Researcher: This site on a DUF7700 domain-containing protein from Gammaproteobacteria mixes acidic, basic and oily side chains across strands and loops. A binder has to cover the oily parts while compensating the polar groups for the water it displaces.

The target sequence is: MVTRRFNPPDLTNAIRQSLGSYELALVYRYITNDKGPTVHLFGPVSGEICEIIRFDCFENEPHFHLGISYLDKPIVNIESSEPLSWVLNELEEHLPNYLERSNANNELPEDWRSVVRQATQSFKAKAASWQ

The starting nanobody, numbered sequentially like the target, is: DVQLVESGGGLVQPGGSLRLSCVASGFTISHYFMGWVRQAPGKGLEWVSEIRYNGNTHYADSVKGRFAISRDNAKNTLYLQMNRLKPEDTAVYYCARGEPGDGPVYYAGQGTQVTVSS

In silico complex, binder last:
Amino acid sequence: MVTRRFNPPDLTNAIRQSLGSYELALVYRYITNDKGPTVHLFGPVSGEICEIIRFDCFENEPHFHLGISYLDKPIVNIESSEPLSWVLNELEEHLPNYLERSNANNELPEDWRSVVRQATQSFKAKAASWQ
Amino acid sequence: DVQLVESGGGLVQPGGSLRLSCVASGFTISHYFMGWVRQAPGKGLEWVSEIRYNGNTHYADSVKGRFAISRDNAKNTLYLQMNRLKPEDTAVYYCARGEPGDGPVYYAGQGTQVTVSS
């Protein structure tokens, strides 16, 4: 029998923003051999709240995951020299596309752009305090 | 279903070598950070090595230069070559999927025992 362990990300110091049935979160994370701000989207998939998308804006190897808790998709490099800024713009402009690519229902409220922009402004302000 | 099966452990004298294997099923290992963690008797988990989705490798200082992580994507198998083994390398070694260290470790196998003793 294979022993399985689930170790969700440590979001103790995350700042969070509700977006209808979804939640965006920003936290600074340290992993082995990397560190940086990370942005997480949580929400319903097949009746369960789970992590849908994670953007790891790490200093060395910035990347993101689609359907992170339920899909087997390749990790995607973030090619920008300013990964967090790039990610926040992607959320403002293209969040429905990321949900589609993650095989998640689009349950975004009609005013989702306005809410996301409020979240990204808050996230930019918080991230400025991290060096 | 996700499964990880470790093998290749055993009893070896100091200075010896072992090669650990981890066969993965239910997912594609090159889509993830993959790694090895170990647990010495009475201790917590210690990160040993990782190979990232892009092929980059990293090692704990205690094993750097002695251990080599690799993978065979066609066989969906992760390896750890352990050379110049020391008694302090004695542990159960687990193959792990995720971001070892402070990241999530979603899956680990049952482990394989490595014992380094004269």
């Amino acid at each position: 029998m294979v022993t399985r362990r689930f170790n969700p990300p440590d979001l103790t110091n995350a700042i969070r923003q509700s977006l209808g049935s979804y939640e965006l979160a920003l936290v600074y994370r340290y992993i082995t051999n990397d560190k940086g701000p990370t942005v997480h989207l949580f929400g319903p998939v097949s009746g369960e709240i789970c992590e849908i998308i994670r953007f790891d804006c790490f200093e060395n190897e910035p990347h993101f995951h689609l359907g992170i808790s339920y899909l087997d998709k390749p990790i995607v490099n973030i090619e920008s020299s300013e990964p967090l800024s790039w990610v926040l713009n992607e959320l403002e402009e293209h969040l429905p596309n990321y949900l589609e690519r993650s095989n998640a229902n689009n349950e975004l409220p009609e005013d989702w752009r306005s809410v996301v922009r409020q979240a990204t402004q808050s996230f930019k302000a918080k991230a400025a305090s991290w060096q | 279903d996700v499964q990880l099966v470790e093998s290749g452990g055993g009893l070896v004298q100091p200075g010896g070598s072992l090669r650990l294997s981890c066969v993965a099923s239910g997912f594609t290992i090159s889509h993830y950070f993959m790694g090895w963690v170990r647990q010495a008797p009475g201790k917590g988990l210690e990160w040993v090595s990782e190979i990232r989705y892009n092929g980059n490798t990293h090692y704990a200082d205690s094993v750097k230069g002695r251990f080599a992580i690799s993978r065979d994507n066609a066989k969906n198998t992760l390896y750890l070559q352990m050379n110049r083994l020391k008694p302090e390398d004695t542990a159960v070694y687990y193959c792990a999927r995720g971001e070892p260290g402070d990241g999530p470790v979603y899956y680990a196998g049952q482990g394989t025992q490595v014992t380094v003793s004269s």

Modeller: All the structures and binding effects here come from computation, not measurement.

Researcher: The first mutant has Y32F, N56D and D102M. In the binder, Tyr32 hydrogen-bonds to target Asp72 and the Leu71 backbone, Asn56 bonds to target Glu61, and Asp102 rests against target Ile31. Which way does affinity move?

Modeller: Sharply downward, by prediction. No reliable binding arrangement emerges, so contacts cannot say which substitution is responsible. The starting design remains the current lead.

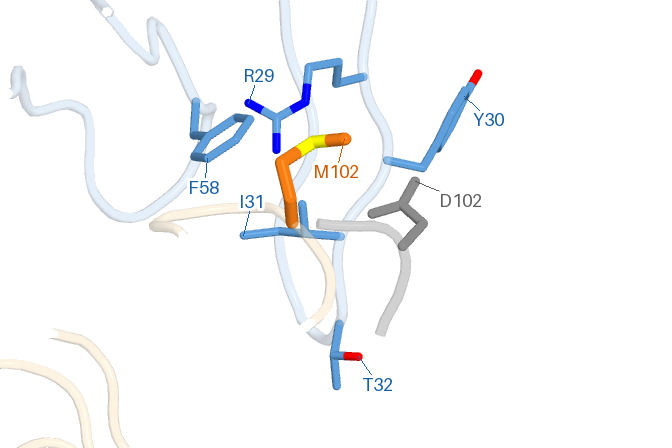
D102M overlaid on the starting pose near target Ile31 and Thr32, with the old side chain gray, the new one orange and target residues blue. Here and below, any dashes link polar atoms that lie close in one sampled model; the discussion ignores those that don't recur across predictions.

Researcher: Binder Arg52 makes a salt bridge with target Glu61 and bonds to the target's Thr32 backbone, while binder Gly103 only grazes the surface. Are R52Q and G103Y likely to strengthen binding?

Modeller: No, they are predicted to weaken it greatly, and the binder's placement becomes uncertain. Tyrosine may crowd a loop that needs glycine's flexibility, but its effect is not isolated.

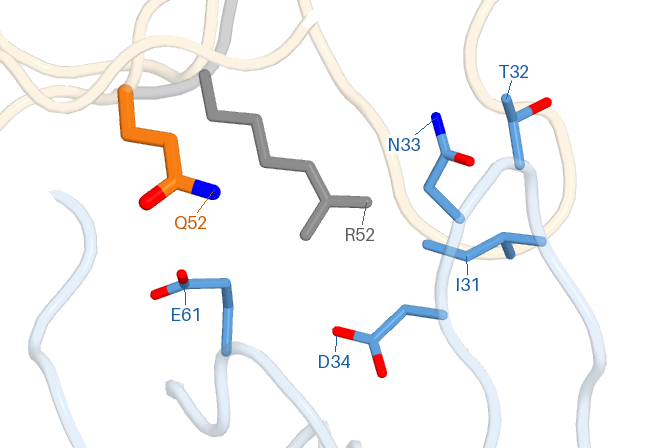
R52Q beside target Thr32 and Glu61.

Researcher: Rate T28Y, N56R and H58S: helps, hurts or neutral? The original residues bond to target Asp72, bond to target Glu61 and lean on target Asn33, respectively.

Modeller: The combination hurts predicted binding badly. With three contacts altered and no dependable structure, the cause stays open.

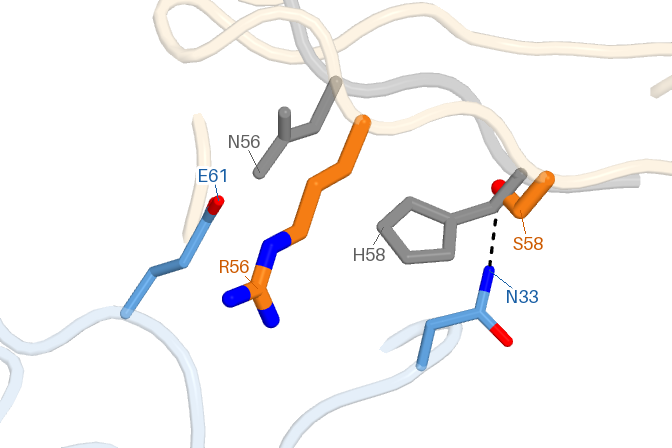
N56R and H58S near target Asn33 and Glu61.

Researcher: How would H31S, R52W and V105I change engagement? Binder His31 lies along target Asp72 to Pro74, Arg52 holds target Glu61, and Val105 pairs backbones with target Asn7.

Modeller: They weaken modelled engagement greatly, leaving no convincing complex. Tryptophan may be too bulky at binder position 52, though the other substitutions could contribute.

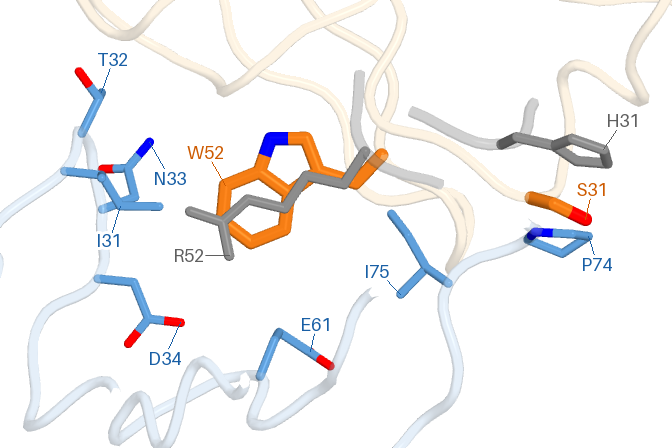
H31S and R52W with target Thr32, Glu61 and Pro74.

Researcher: Do R52H and Y107N make it bind better? Arg52 has that salt bridge, and binder Tyr107 lies against target Arg4 and pairs backbones with target Arg5.

Modeller: No, predicted binding stays about the same, so neither is kept. Binder His52 hydrogen-bonds to target Glu61, while Asn107 only brushes target Arg4. The salt bridge appears dispensable in this setting.

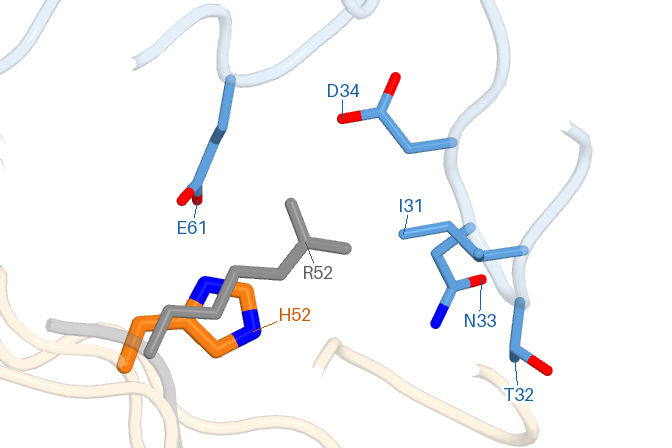
R52H next to target Thr32 and Glu61.

Researcher: Which way does affinity go with Y32F, N54R and P104Y? Binder Tyr32 bonds to target Leu71 and Asp72, Asn54 bonds to target Glu61, and Pro104 touches target Pro8.

Modeller: Upward in the prediction, making this the current lead. Binder Phe32 rests on target Asp72, binder Arg54 bonds to target Asn77, and binder Tyr104 meets the target's Pro9 and Arg54. The larger ring at 104 plausibly covers more surface, but the credit belongs to the set. Binder Arg52 also gives up its salt bridge.

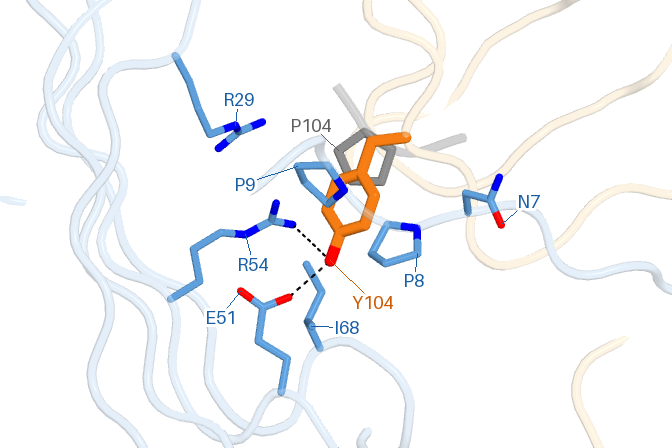
P104Y among target Pro8, Pro9 and Arg54.

Researcher: On that lead, are F33K, R52H and Y53R likely to strengthen binding? Binder Phe33 and Tyr53 cover target His63 and Ile75, and Arg52 contacts target Ile31 and Thr32.

Modeller: No, binding is expected to be much weaker, with no trustworthy placement. R52H was tolerated earlier, which suggests the trouble is replacing two rings with charges over a largely nonpolar patch.

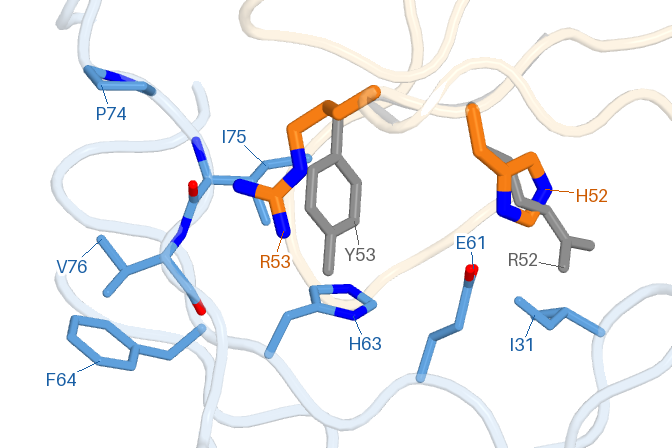
Y53R and R52H overlaid on the lead's pose near target Glu61, His63 and Ile75.

Researcher: How do H31R, N56H and G101H rate? Binder His31 bonds to target Asp72 and the Ile75 backbone, Asn56 bonds to target Glu61, and Gly101 skims target Thr32.

Modeller: They hurt computed binding severely. Binder His56 keeps its partner and His101 reaches target Ile31, but Arg31 loses the bond to target Asp72, as does the binder's Thr28 backbone. Arginine may unsettle that loop despite its seemingly complementary charge.

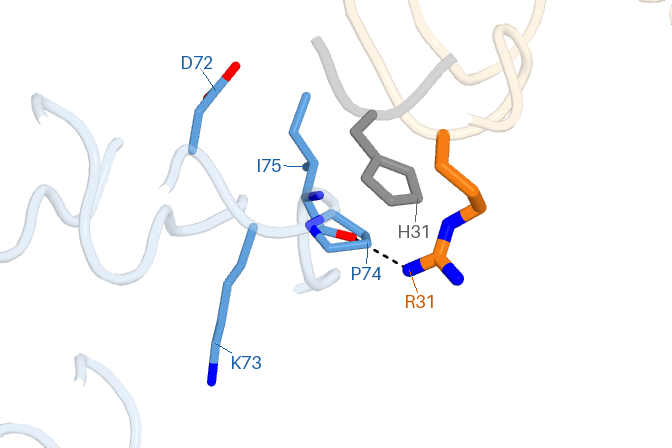
H31R alongside target Asp72, Lys73, Pro74 and Ile75.

Researcher: What would R52Y and Y53R do to engagement? Binder Arg52 bonds to the target's Thr32 backbone, and Tyr53 covers target His63 and Ile75 while bonding to target Asn77.

Modeller: They weaken it drastically in the model, and no clear pose remains. Y53R recurs in a large loss, hinting that the ring matters, although it never changes alone.

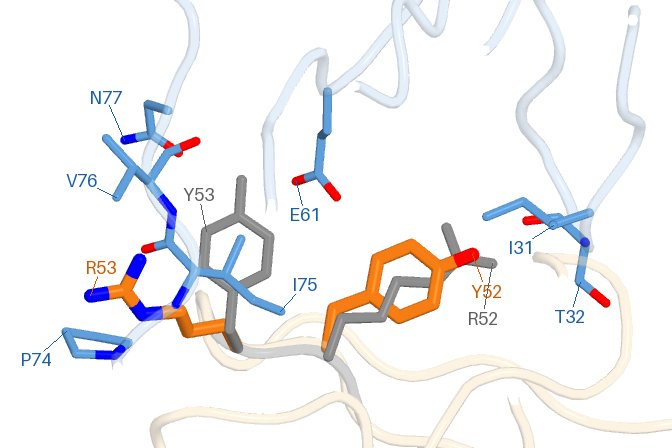
Y53R and R52Y overlaid on the lead's pose near target Thr32, Ile75 and Asn77.

Researcher: Is binding better with H31D and N56S? Binder His31 runs along target Asp72 to Ile75, and Asn56 bonds to target Glu61.

Modeller: Yes, predicted binding goes up, and this becomes the current lead. Binder Asp31 keeps contact with target Pro74 and the Ile75 backbone, Ser56 still bonds to target Glu61, and Tyr53 gains a bond to the target's Pro62 backbone. Smaller side chains may let neighbours settle closer. The same bonds to target Asp72 disappear as in the H31R mutant, so their loss alone cannot explain that result.

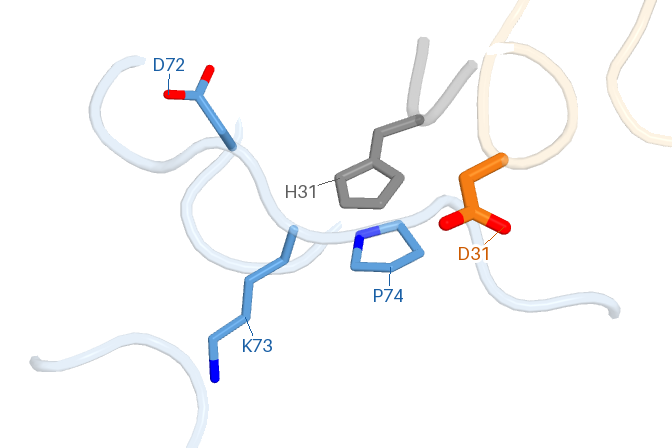
H31D beside target Asp72, Lys73 and Pro74.

Researcher: Where does affinity move with D31S, R52W and G101D? Binder Asp31 holds target Pro74 and Ile75, Arg52 touches target Ile31, Thr32 and Glu61, and Gly101 has no consistent partner.

Modeller: Far downward, as computed. Binder Trp52 spreads onto target Phe58 and His63, Ser31 hardly reaches target Pro74, and the Asp101 backbone bonds to target Asn7. The binder shifts and its Tyr53 leaves target His63, perhaps displaced by tryptophan.

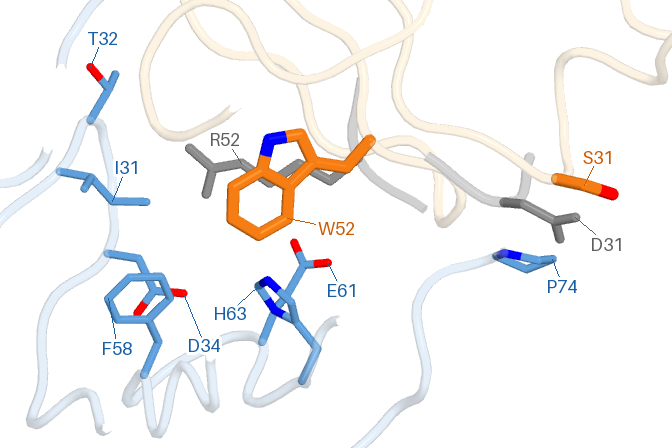
R52W and D31S with target Phe58, Glu61, His63 and Pro74.

Researcher: Are F32I and Y107D likely to tighten binding? Binder Phe32 lies on target Asp72 and Lys73, and Tyr107 on target Val2 and Arg4.

Modeller: No, the prediction is much weaker. Binder Ile32 touches target Ile75 instead, and Asp107 bonds to target Thr3. Losing the ring at 32 may matter more, since an earlier mutant tolerated asparagine at 107, but the added charge could also cost.

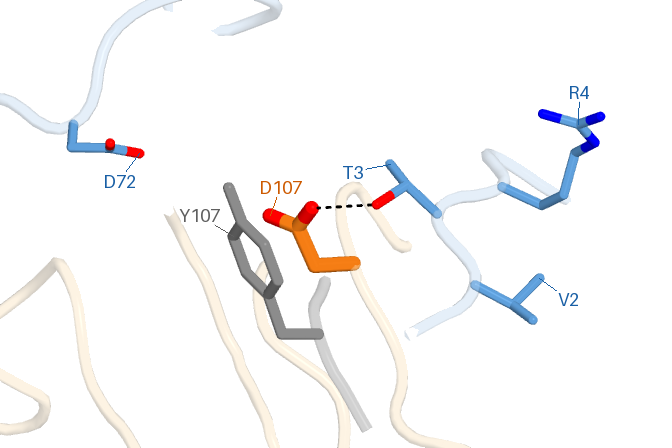
Y107D near target Val2, Thr3 and Arg4.

Researcher: Rate F32Y with Y104F. Binder Phe32 has those same contacts, and Tyr104 now just pairs backbones with target Asn7.

Modeller: The pair helps predicted binding and enters the current lead. The restored binder Tyr32 bonds to the target's Asp72 backbone and extends onto its Pro74. Binder Phe104 keeps the backbone pairing and nestles against target His65, Ile68 and Asp72. Plausibly a hydroxyl pays at 32, where it has a partner, while the ring at 104 buries more easily without one.

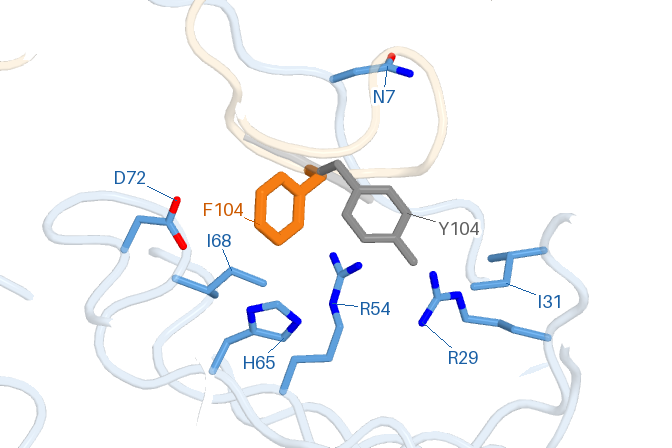
Y104F among target Asn7, His65, Ile68 and Asp72.

Researcher: How would Y32T and F104W alter engagement, replacing the rings that sit against target Pro74 and Ile68, respectively?

Modeller: Modelled engagement falls steeply. Binder Thr32 merely grazes target Ile75, and Trp104 moves to target Phe6 and Asn7. Threonine seems too short for one site, and tryptophan too large for the other.

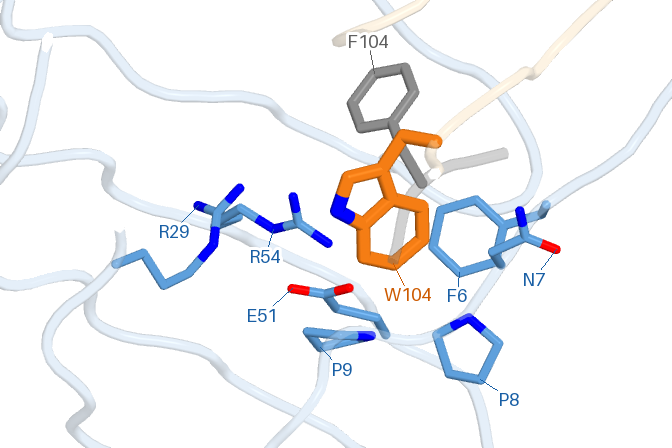
F104W near target Phe6, Asn7 and Pro8.

Researcher: Do Y53M, R54K and S56Y improve binding? Binder Tyr53 spans target Glu61 to His63, Ile75 and Asn77, binder Arg54 bonds to target Asn77, and Ser56 to target Glu61.

Modeller: No, it is predicted to bind far worse. Binder Met53 retains only target Ile75, Lys54 turns to target Glu61, and Tyr56 scarcely reaches that glutamate. The likely cost is the dismantled network of packing and hydrogen bonds.

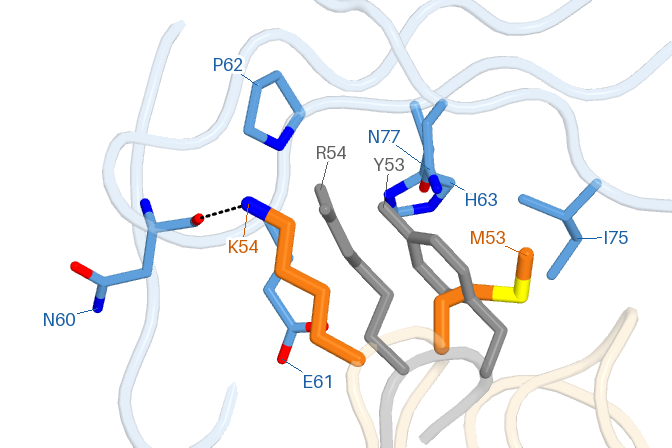
Y53M and R54K with target Glu61, His63, Ile75 and Asn77.

Researcher: Which direction does affinity take with H58N and G103D? Binder His58 bonds to target Asn33, and the Gly103 backbone to target Asn7 and Arg54.

Modeller: Steeply downward in the model. Binder Asn58 keeps its bond, and Asp103 gains salt bridges with target Arg29 and Arg54. However, glycine's backbone bonds vanish and binder Phe104 leaves target His65. The charge pairs apparently cannot repay a disturbed loop.

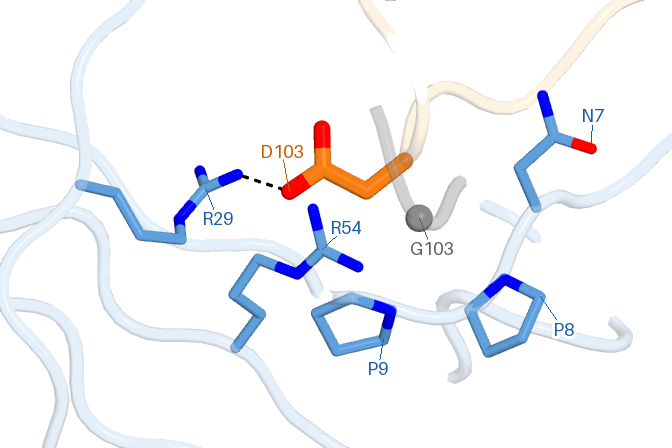
G103D among target Asn7, Pro9, Arg29 and Arg54.

Researcher: Are S56D and Y106I likely to strengthen binding? Binder Ser56 bonds to target Glu61, and Tyr106 lies against target Arg5, pairing backbones with it.

Modeller: No, expected binding drops heavily, with no credible complex. Aspartate at 56 may repel target Glu61, consistent with the N56D mutant, though neither case isolates it.

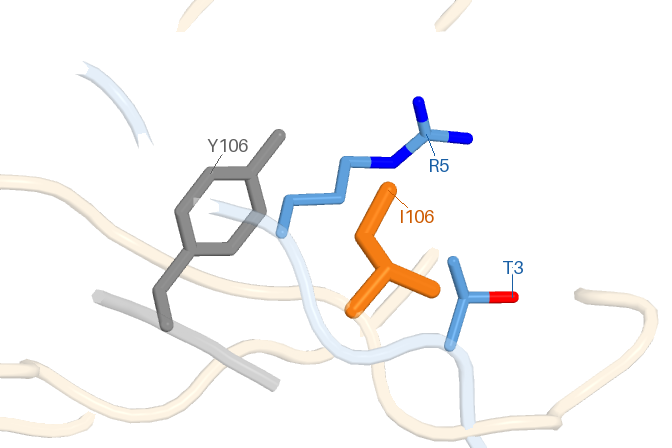
Y106I overlaid on the lead's pose near target Thr3 and Arg5.

Researcher: Which design ranks highest overall?

Modeller: The one carrying H31D, N54R, N56S and P104F relative to the start. It is predicted to bind far better, with a confidently modelled interface.

Its sequence is: DVQLVESGGGLVQPGGSLRLSCVASGFTISDYFMGWVRQAPGKGLEWVSEIRYRGSTHYADSVKGRFAISRDNAKNTLYLQMNRLKPEDTAVYYCARGEPGDGFVYYAGQGTQVTVSS

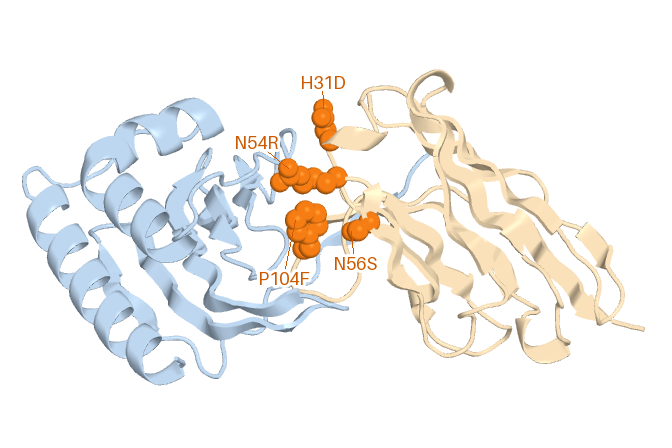
The final complex, with the target pale blue, the binder pale orange and side chains that differ from the start as orange spheres.

Researcher: So what does this target want from a binder?

Modeller: The predictions favor well-fitted aromatic rings: binder Tyr32 along target Asp72 to Pro74, Phe33 and Tyr53 over target His63 and Ile75, and Phe104 against target His65 and Ile68. Around these, they favor binder Asp31 beside target Pro74, binder Arg54 bonding to target Asn77, and a small neutral donor at 56 for target Glu61. Binder residues 103 to 108 make backbone bonds along the target's N-terminal stretch, with glycine favored at 103.

Because the substitutions come in groups, each preference is an inference. The predictions argue against removing the rings at binder positions 32, 33 and 53, against tryptophan at 52 or 104, and against aspartate at 56 or 103, even where it offers new salt bridges.